Engineer: This site on glutamyl-tRNA amidotransferase mixes exposed nonpolar side chains with arginines and lysines, so a binder has to cover a greasy surface while accommodating the charges around it. The starting point is a 68-residue minibinder.

Target: MELITTIDSDIKEAMLARDAARLRGLRSIKAALLLAKTEEGASGTISPETELKVLQKLAKQRKESAEIYREQQRPDLEQTETEELEVIESYLPKQMDPAELEAEIKKIIESSGAASMKDMGRVMGQASKQFAGRADGKTVSETVKRLLS

Starting binder: GPSERERRELLRKMAELYAFLAKRAKDPKARARYYEGLIDALIELGEYDEAWRRTQENIRAQARDRRQ

The predicted pose of the binder on its target:
């Protein structure tokens, strides 16, 4: 079943339930999927890979906005972004938090015998396979670099 | 407080105002807020088909904003 069909059903449910935060998140998802569909051309079918990329981009944007509002001491606006983020993440594979990510990378480093930046490529290769879709690649690389330094 | 008929009439006026503002809004954030007010009023009135239509309209406007 195409993601946009599921999103439409969930939008109707959220609208009737008057679930404002959920509805805002779902509208953002559908708007982004509609745009992606237009960019795919007249046949208009979005691959599962594109669906995942759309959701990941939206989640990243919400995380970045939430951090900005936290730094500005605007918890009201931060909460709005966090609520939408939670909706978006409910359609993604479970994402690893920073503590989980660090712990799992430490396990990879220990089990592989990695000791220094010379081993960076080998550790990144294994991490990429193990964390596919559950962690941001930039965050993984930054964490590996820190732990091998 | 106001009778139920008066409350419903106020909701209709609010929906008309929010629809007018949403149509004219140039700022995407303001437009989204006006649509939220419109849709909330429609749901309170039990006008669910119209609320759904306006929700889709809001989503299409949001998609157009993302092209930028």
């Amino acid at each position: 079943m195409e993601l946009i069909t599921t999103i439409d059903s969930d939008i109707k449910e959220a609208m009737l339930a008057r679930d404002a935060a959920r509805l805002r998140g779902l509208r953002s998802i559908k708007a982004a999927l509609l745009l992606a569909k237009t960019e795919e051309g007249a046949s208009g079918t979005i691959s599962p890979e594109t669906e995942l990329k759309v959701l990941q981009k939206l989640a990243k944007q919400r995380k970045e906005s939430a951090e900005i509002y936290r730094e500005q001491q605007r918890p009201d606006l931060e909460q709005t972004e966090t609520e939408e983020l939670e909706v978006i993440e409910s359609y993604l594979p479970k994402q690893m938090d920073p503590a989980e990510l660090e712990a799992e990378i430490k396990k990879i480093i220990e089990s592989s015998g990695a000791a220094s930046m010379k081993d960076m490529g080998r550790v990144m290769g294994q991490a990429s396979k193990q964390f596919a879709g559950r962690a941001d690649g930039k965050t993984v690389s930054e964490t590996v670099k820190r732990l091998l330094s | 407080g106001p009778s139920e008929r008066e409350r419903r009439e106020l909701l209709r006026k609010m929906a008309e105002l929010y629809a007018f503002l949403a149509k004219r809004a140039k700022d995407p954030k303001a437009r989204a807020r006006y649509y939220e007010g419109l849709i909330d009023a429609l749901i309170e009135l039990g006008e669910y088909d119209e609320a759904w239509r306006r929700t889709q309209e809001n989503i299409r406007a949001q998609a157009r904003d993302r092209r930028q």

How do they meet?

Analyst: All the structures and outcomes here are computed predictions about the interface, not measurements. The binder's second helix lays Ile39 and Ile43 against target Met15, while its Glu36 and Glu44 form salt bridges with target Arg27 and Arg18, respectively. On its third helix, Trp52 covers target Ile11, Lys12 and Met15, and Ile59, Gln62, Ala63 and Arg66 gather around target Ala31. Each variant is compared with the best design so far, the reference.

Engineer: What is your verdict on T55M: a help, a hindrance, or neither?

Analyst: A predicted hindrance. Binder Thr55, on the third helix, only grazes target Ile11 and Met15. With methionine there is no reliable placement of the binder, so perhaps the longer chain lacks room.

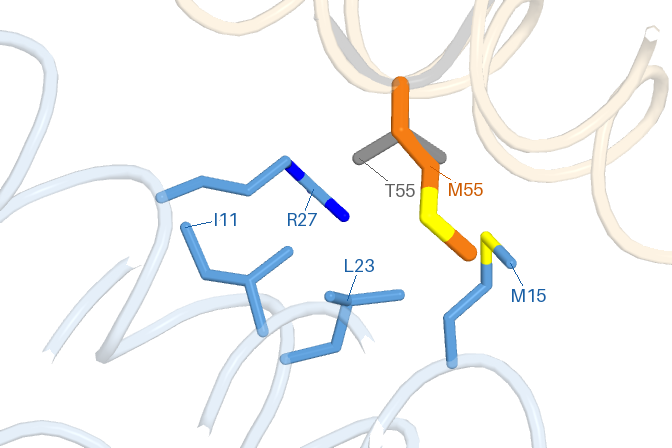
T55M overlaid on the reference pose near target Ile11, Met15 and Arg27, with the old side chain gray, the new one orange and target residues blue. In every panel, a dashed line is a polar contact in that particular model; the discussion ignores those that don't recur across predictions.

Engineer: Imagine a version differing only by W52M. How does its affinity compare?

Analyst: Far lower predicted affinity. The binder's tryptophan spreads over target Ile11, Lys12 and Met15, whereas methionine leaves the docking uncertain. A flexible chain probably cannot replace that broad, flat surface.

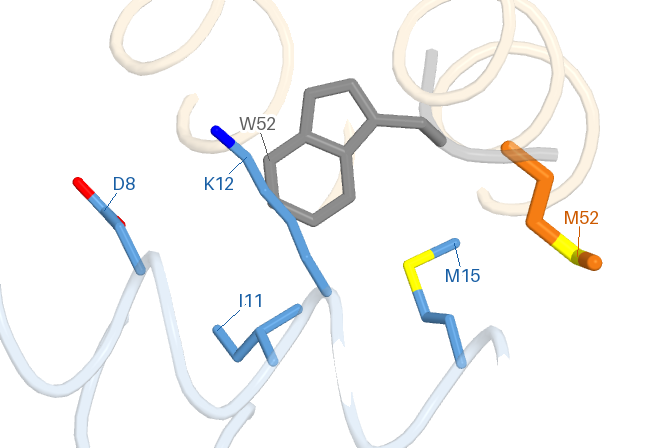
W52M beside target Asp8, Ile11, Lys12 and Met15.

Engineer: Would E44Q bind better or worse than the reference?

Analyst: Far worse, as modelled. Binder Glu44 rests against target Arg18 and pairs with its charge. Glutamine keeps the shape without the charge, and no dependable pose emerges, which leaves the cause unsettled.

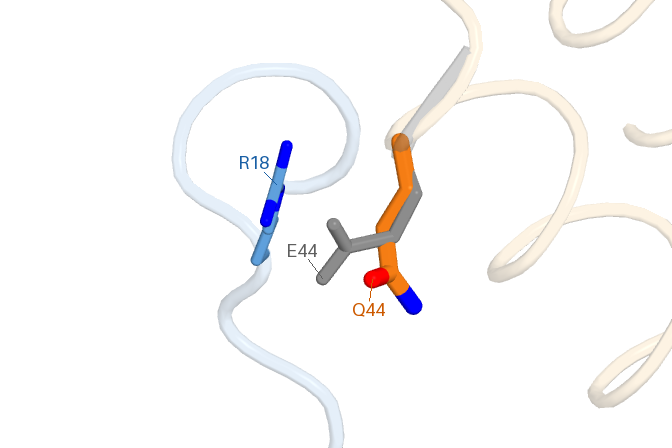
E44Q overlaid on the reference pose beside target Arg18.

Engineer: Does N58M help or hinder?

Analyst: It is predicted to help greatly, and this variant becomes the reference. On the binder's third helix, Asn58 hardly reaches target Arg27, but methionine lies against it, plausibly using the nonpolar stretch of the arginine side chain. Elsewhere, binder Asp40 gains a salt bridge to target Arg18, while binder Glu44 keeps its bridge but loses its packing. Binder Gln62 lets go of target Ser28 and Ala31.

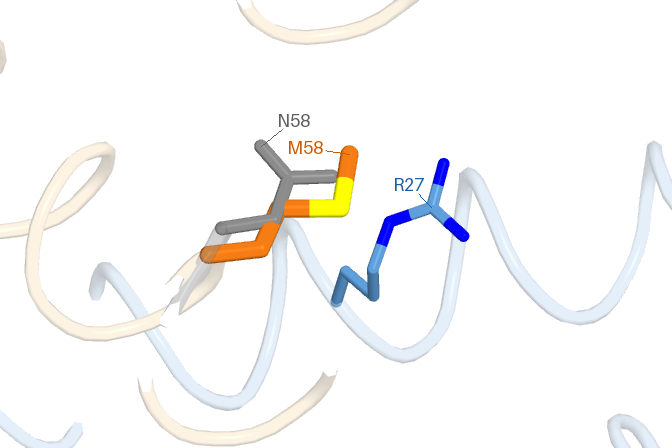
N58M beside target Arg27.

Engineer: With Met58 carried forward, what does T55V do to affinity?

Analyst: Computed affinity falls sharply. Binder Thr55 now sits against target Met15, and valine gives no trustworthy pose. The two side chains are nearly the same size, so the hydroxyl may matter, though no contact shows how.

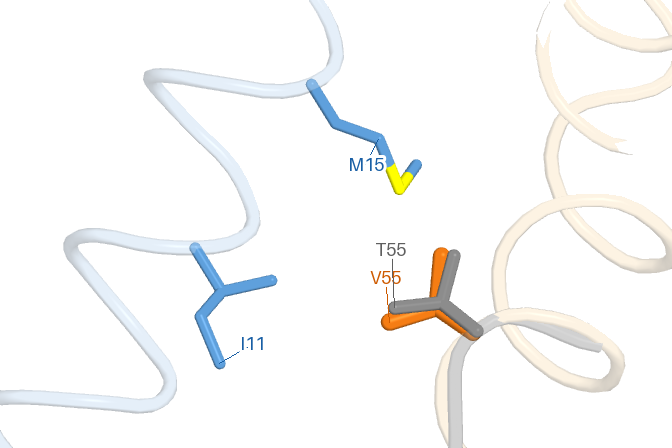
T55V overlaid on the reference pose near target Ile11 and Met15.

Engineer: Would T55K bind better or worse?

Analyst: Much worse, by prediction. Threonine's contact with target Met15 gives way to an uncertain binding arrangement. Lysine brings length and positive charge near target Arg27, and either could be unwelcome.

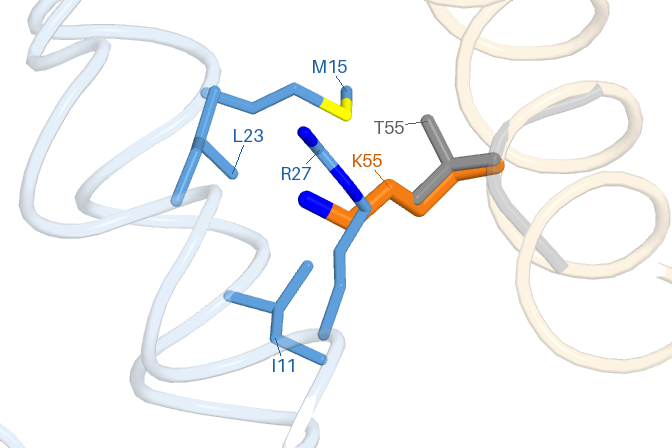
T55K overlaid on the reference pose near target Ile11, Met15, Leu23 and Arg27.

Engineer: Is W52F a help, a hindrance, or neither?

Analyst: Neither, really, in the predictions, so Trp52 stays. Both rings cover target Asp8, Ile11, Lys12 and Met15. Binder Thr55 gains contact with target Arg27 and binder Gln56 hydrogen-bonds to target Asp8, while the binder's Asp40 bridge disappears. Taken with the methionine result, this suggests that an aromatic ring is what counts.

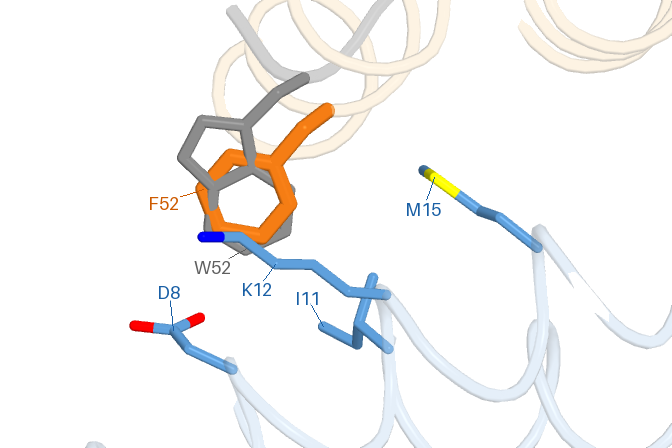
W52F beside target Asp8, Ile11, Lys12 and Met15.

Engineer: Suppose the only edit is R66K. How does affinity compare?

Analyst: It is expected to be far lower. Near the end of the third helix, binder Arg66 hydrogen-bonds to target Ser28 and covers Ala31 and Ala32, although it lies near the like charge of target Arg62. Lysine keeps the charge but merely brushes target Ala31, Leu35 and Leu58. The binder shifts, losing its Asp40 bridge and its Ala63 contact with target Leu34. Poorer packing is a likely cause.

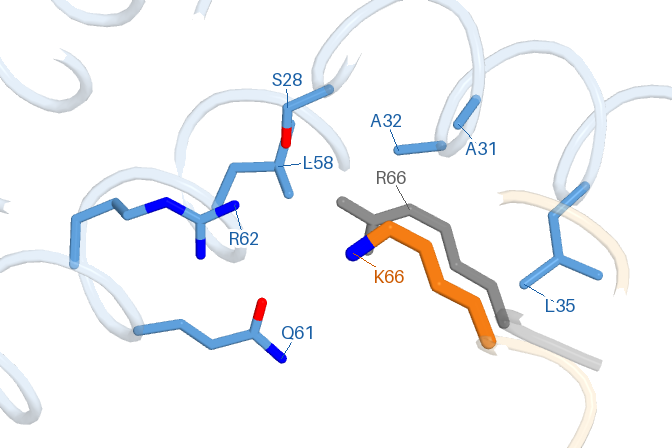
R66K among target Ser28, Ala31, Ala32, Leu35, Leu58 and Arg62.

Engineer: Better or worse with A51L?

Analyst: Predicted binding is far worse. Binder Ala51, on the third helix, lightly touches target Met15, and leucine yields no convincing complex. A light contact need not mean there is space to fill.

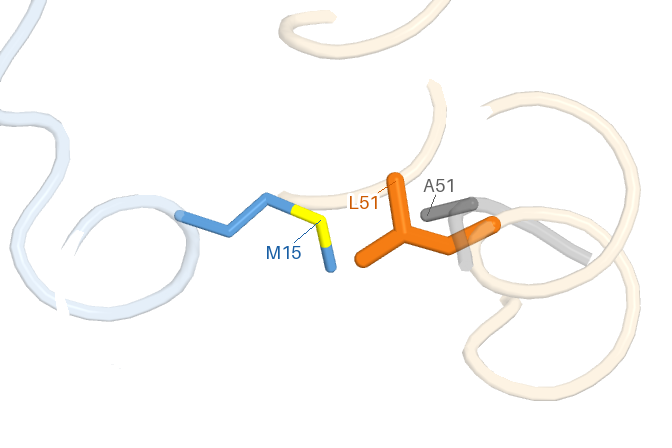
A51L overlaid on the reference pose beside target Met15.

Engineer: Your verdict on E44W?

Analyst: A large computed hindrance. The binder trades its Glu44 bridge to target Arg18 for a tryptophan with no consistent partner. It also loses its Asp40 bridge, its Ala63 contact with target Leu34 and its Arg66 contact with target Ala32. The bulky ring may disturb how both helices sit.

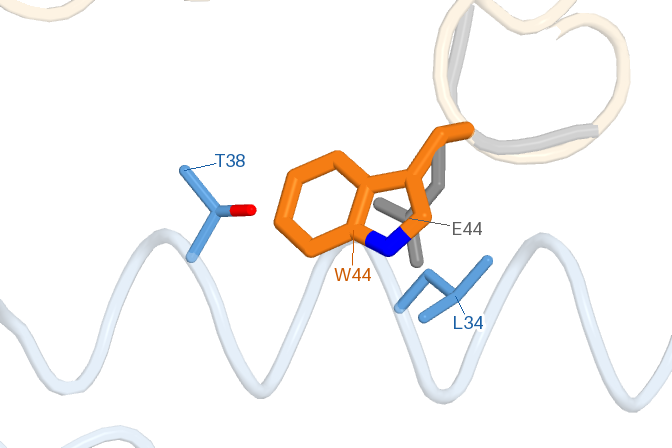
E44W with target Leu34 and Thr38, the reference binder overlaid on the variant's pose.

Engineer: Imagine D40Y alone. What happens to affinity?

Analyst: It drops steeply in the model. Asp40, on the binder's second helix, pairs with target Arg18, but tyrosine meets target Met117 in a different binding arrangement. That new contact apparently does not make up for leaving the original pose.

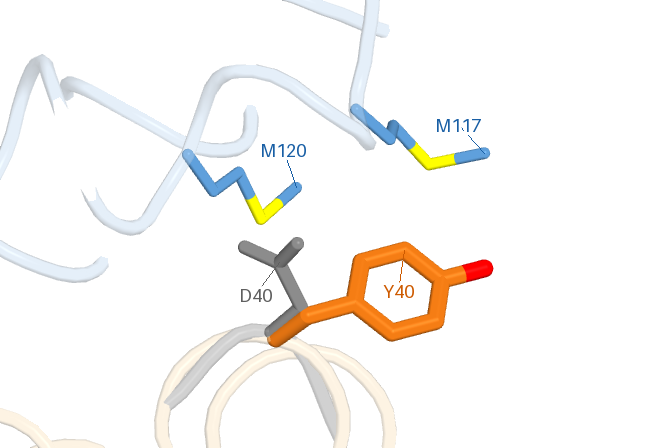
D40Y with target Met117 and Met120, the reference binder overlaid on the variant's pose.

Engineer: Would A51Y bind better or worse?

Analyst: Far worse, as predicted. A small methyl beside target Met15 becomes a large ring, and the binder's position is unresolved. As with leucine, crowding is a reasonable inference.

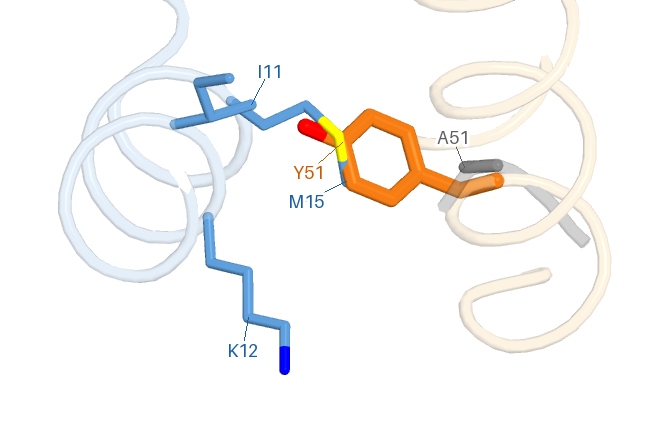
A51Y overlaid on the reference pose near target Ile11, Lys12 and Met15.

Engineer: Is E36L a help or a hindrance?

Analyst: A major predicted hindrance. Glu36, on the binder's second helix, forms a salt bridge with target Arg27. Leucine produces no reliable pose, possibly because it cannot offset that positive charge.

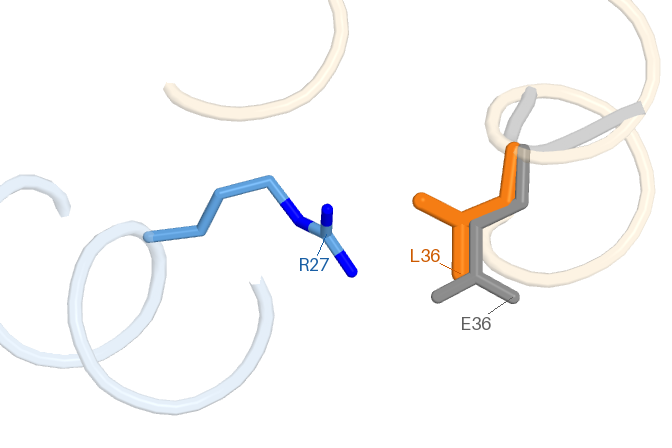
E36L overlaid on the reference pose beside target Arg27.

Engineer: And how does affinity compare with E36D?

Analyst: Modelled affinity is far lower. Aspartate still pairs with target Arg27. Binder Tyr48 and Thr55 gain contacts with target Met15 and Arg27, respectively, while the binder's Asp40 bridge goes. These contacts do not explain so large a drop, though glutamate's extra carbon may allow better geometry.

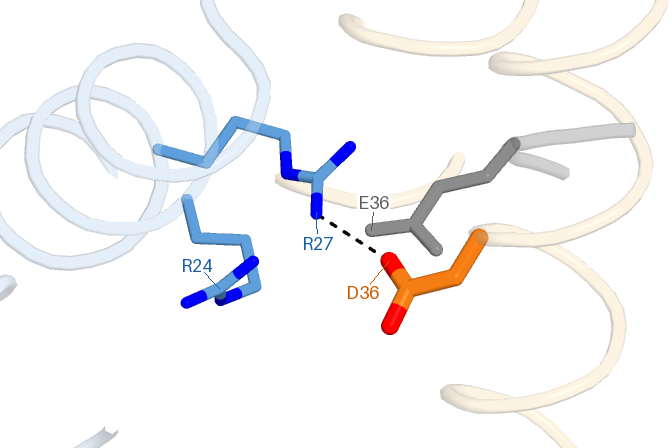
E36D beside target Arg24 and Arg27.

Engineer: Does E44R bind better or worse?

Analyst: Much worse, in the computation. An acid paired with target Arg18 becomes another positive charge, and the binder cannot be placed with confidence. Repulsion, bulk or both could be responsible.

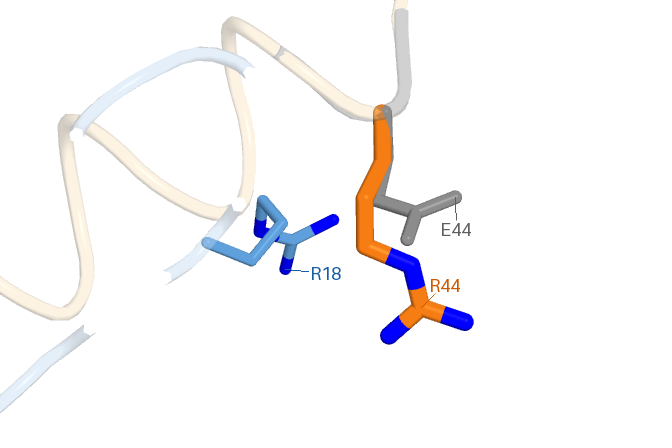
E44R overlaid on the reference pose beside target Arg18.

Engineer: What about E44G: help, hindrance, or neither?

Analyst: Neither, by prediction, and Glu44 stays. Glycine only skims target Arg18, and both of the binder's salt bridges to that residue vanish. They therefore seem dispensable in this reference. Glutamine, tryptophan and arginine may suffer from what they introduce, although the glutamine comparison predates Met58.

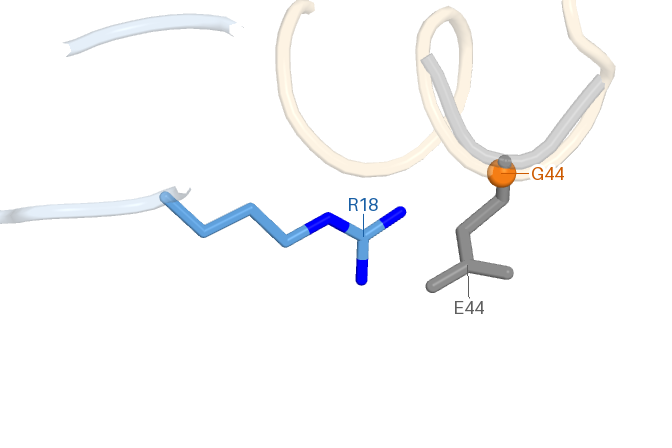
E44G beside target Arg18.

Engineer: Picture the reference with R66L. How does its affinity compare?

Analyst: Higher predicted affinity, making this the new reference. Leucine still covers target Ala31 and Ala32, giving up the hydrogen bond to target Ser28 and removing the positive charge near target Arg62. Binder Gln62 regains its hydrogen bond to target Ser28 and its contact with Ala31. Keeping the packing while easing repulsion plausibly explains why leucine and lysine differ.

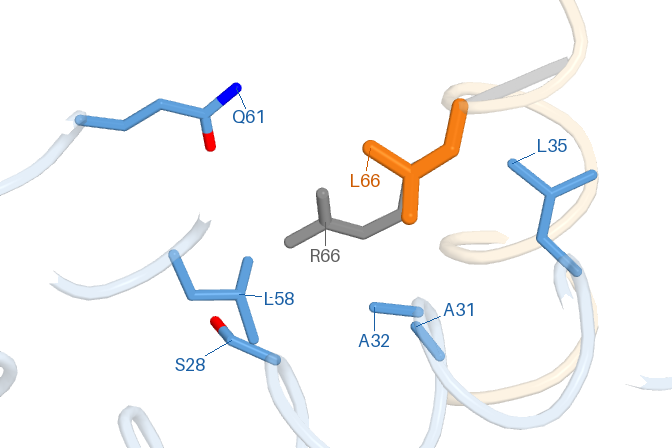
R66L among target Ser28, Ala31, Ala32 and Leu35.

Engineer: With Met58 and Leu66 in place, would I59A bind better or worse?

Analyst: Worse, as modelled. Ile59, on the binder's third helix, spans target Arg27, Lys30 and Ala31, while alanine retains only Lys30. The binder's Gln56 and Gln62 lose their hydrogen bonds, and its Ala63 leaves target Ala31. New contacts elsewhere with target Arg24, Met15 and Ile11 apparently fail to compensate.

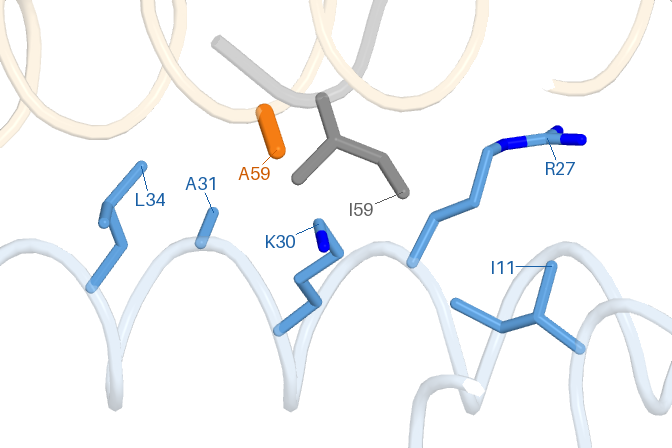
I59A among target Ile11, Arg27, Lys30, Ala31 and Leu34.

Engineer: What is the verdict on A51G?

Analyst: Predicted binding is about the same, so Ala51 stays. In this reference the binder's alanine rests on target Met15, which glycine scarcely reaches. Given the leucine and tyrosine results, being small seems more important here than making that contact.

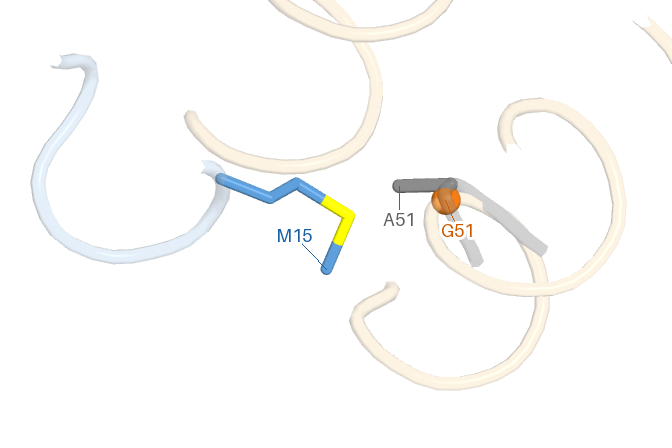
A51G beside target Met15.

Engineer: Which design comes out best overall?

Analyst: The one carrying N58M and R66L. It is predicted to bind far better than the start, with a confidently modelled interface.

Final binder: GPSERERRELLRKMAELYAFLAKRAKDPKARARYYEGLIDALIELGEYDEAWRRTQEMIRAQARDLRQ

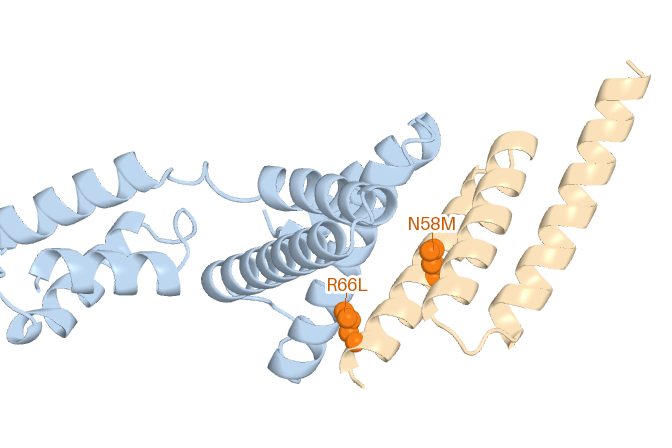
The whole final complex, with the target pale blue, the binder pale orange and the side chains changed by N58M and R66L as orange spheres.

Engineer: So what does this target want from a binder?

Analyst: The predictions favor nonpolar cover over two patches. Around target Met15, the binder supplies Ile39, Ile43 and an aromatic ring at position 52, either tryptophan or phenylalanine. Along target Arg27 to Ala32, it supplies Met58, Ile59 and an uncharged Leu66, flanked by hydrogen bonds from its Gln56 and Gln62. Target Arg27 appears best served by both packing and a salt bridge from binder Glu36, whereas the bridges to target Arg18 can go at little computed cost.

The predictions also favor keeping binder position 51 as small as alanine or glycine, and position 55 as threonine. On the binder, they argue against shortening Glu36 or making it leucine, trimming Ile59, and placing methionine at 52, lysine at 66 or tyrosine at 40. At position 44, they accept glutamate or glycine and disfavor glutamine, tryptophan and arginine.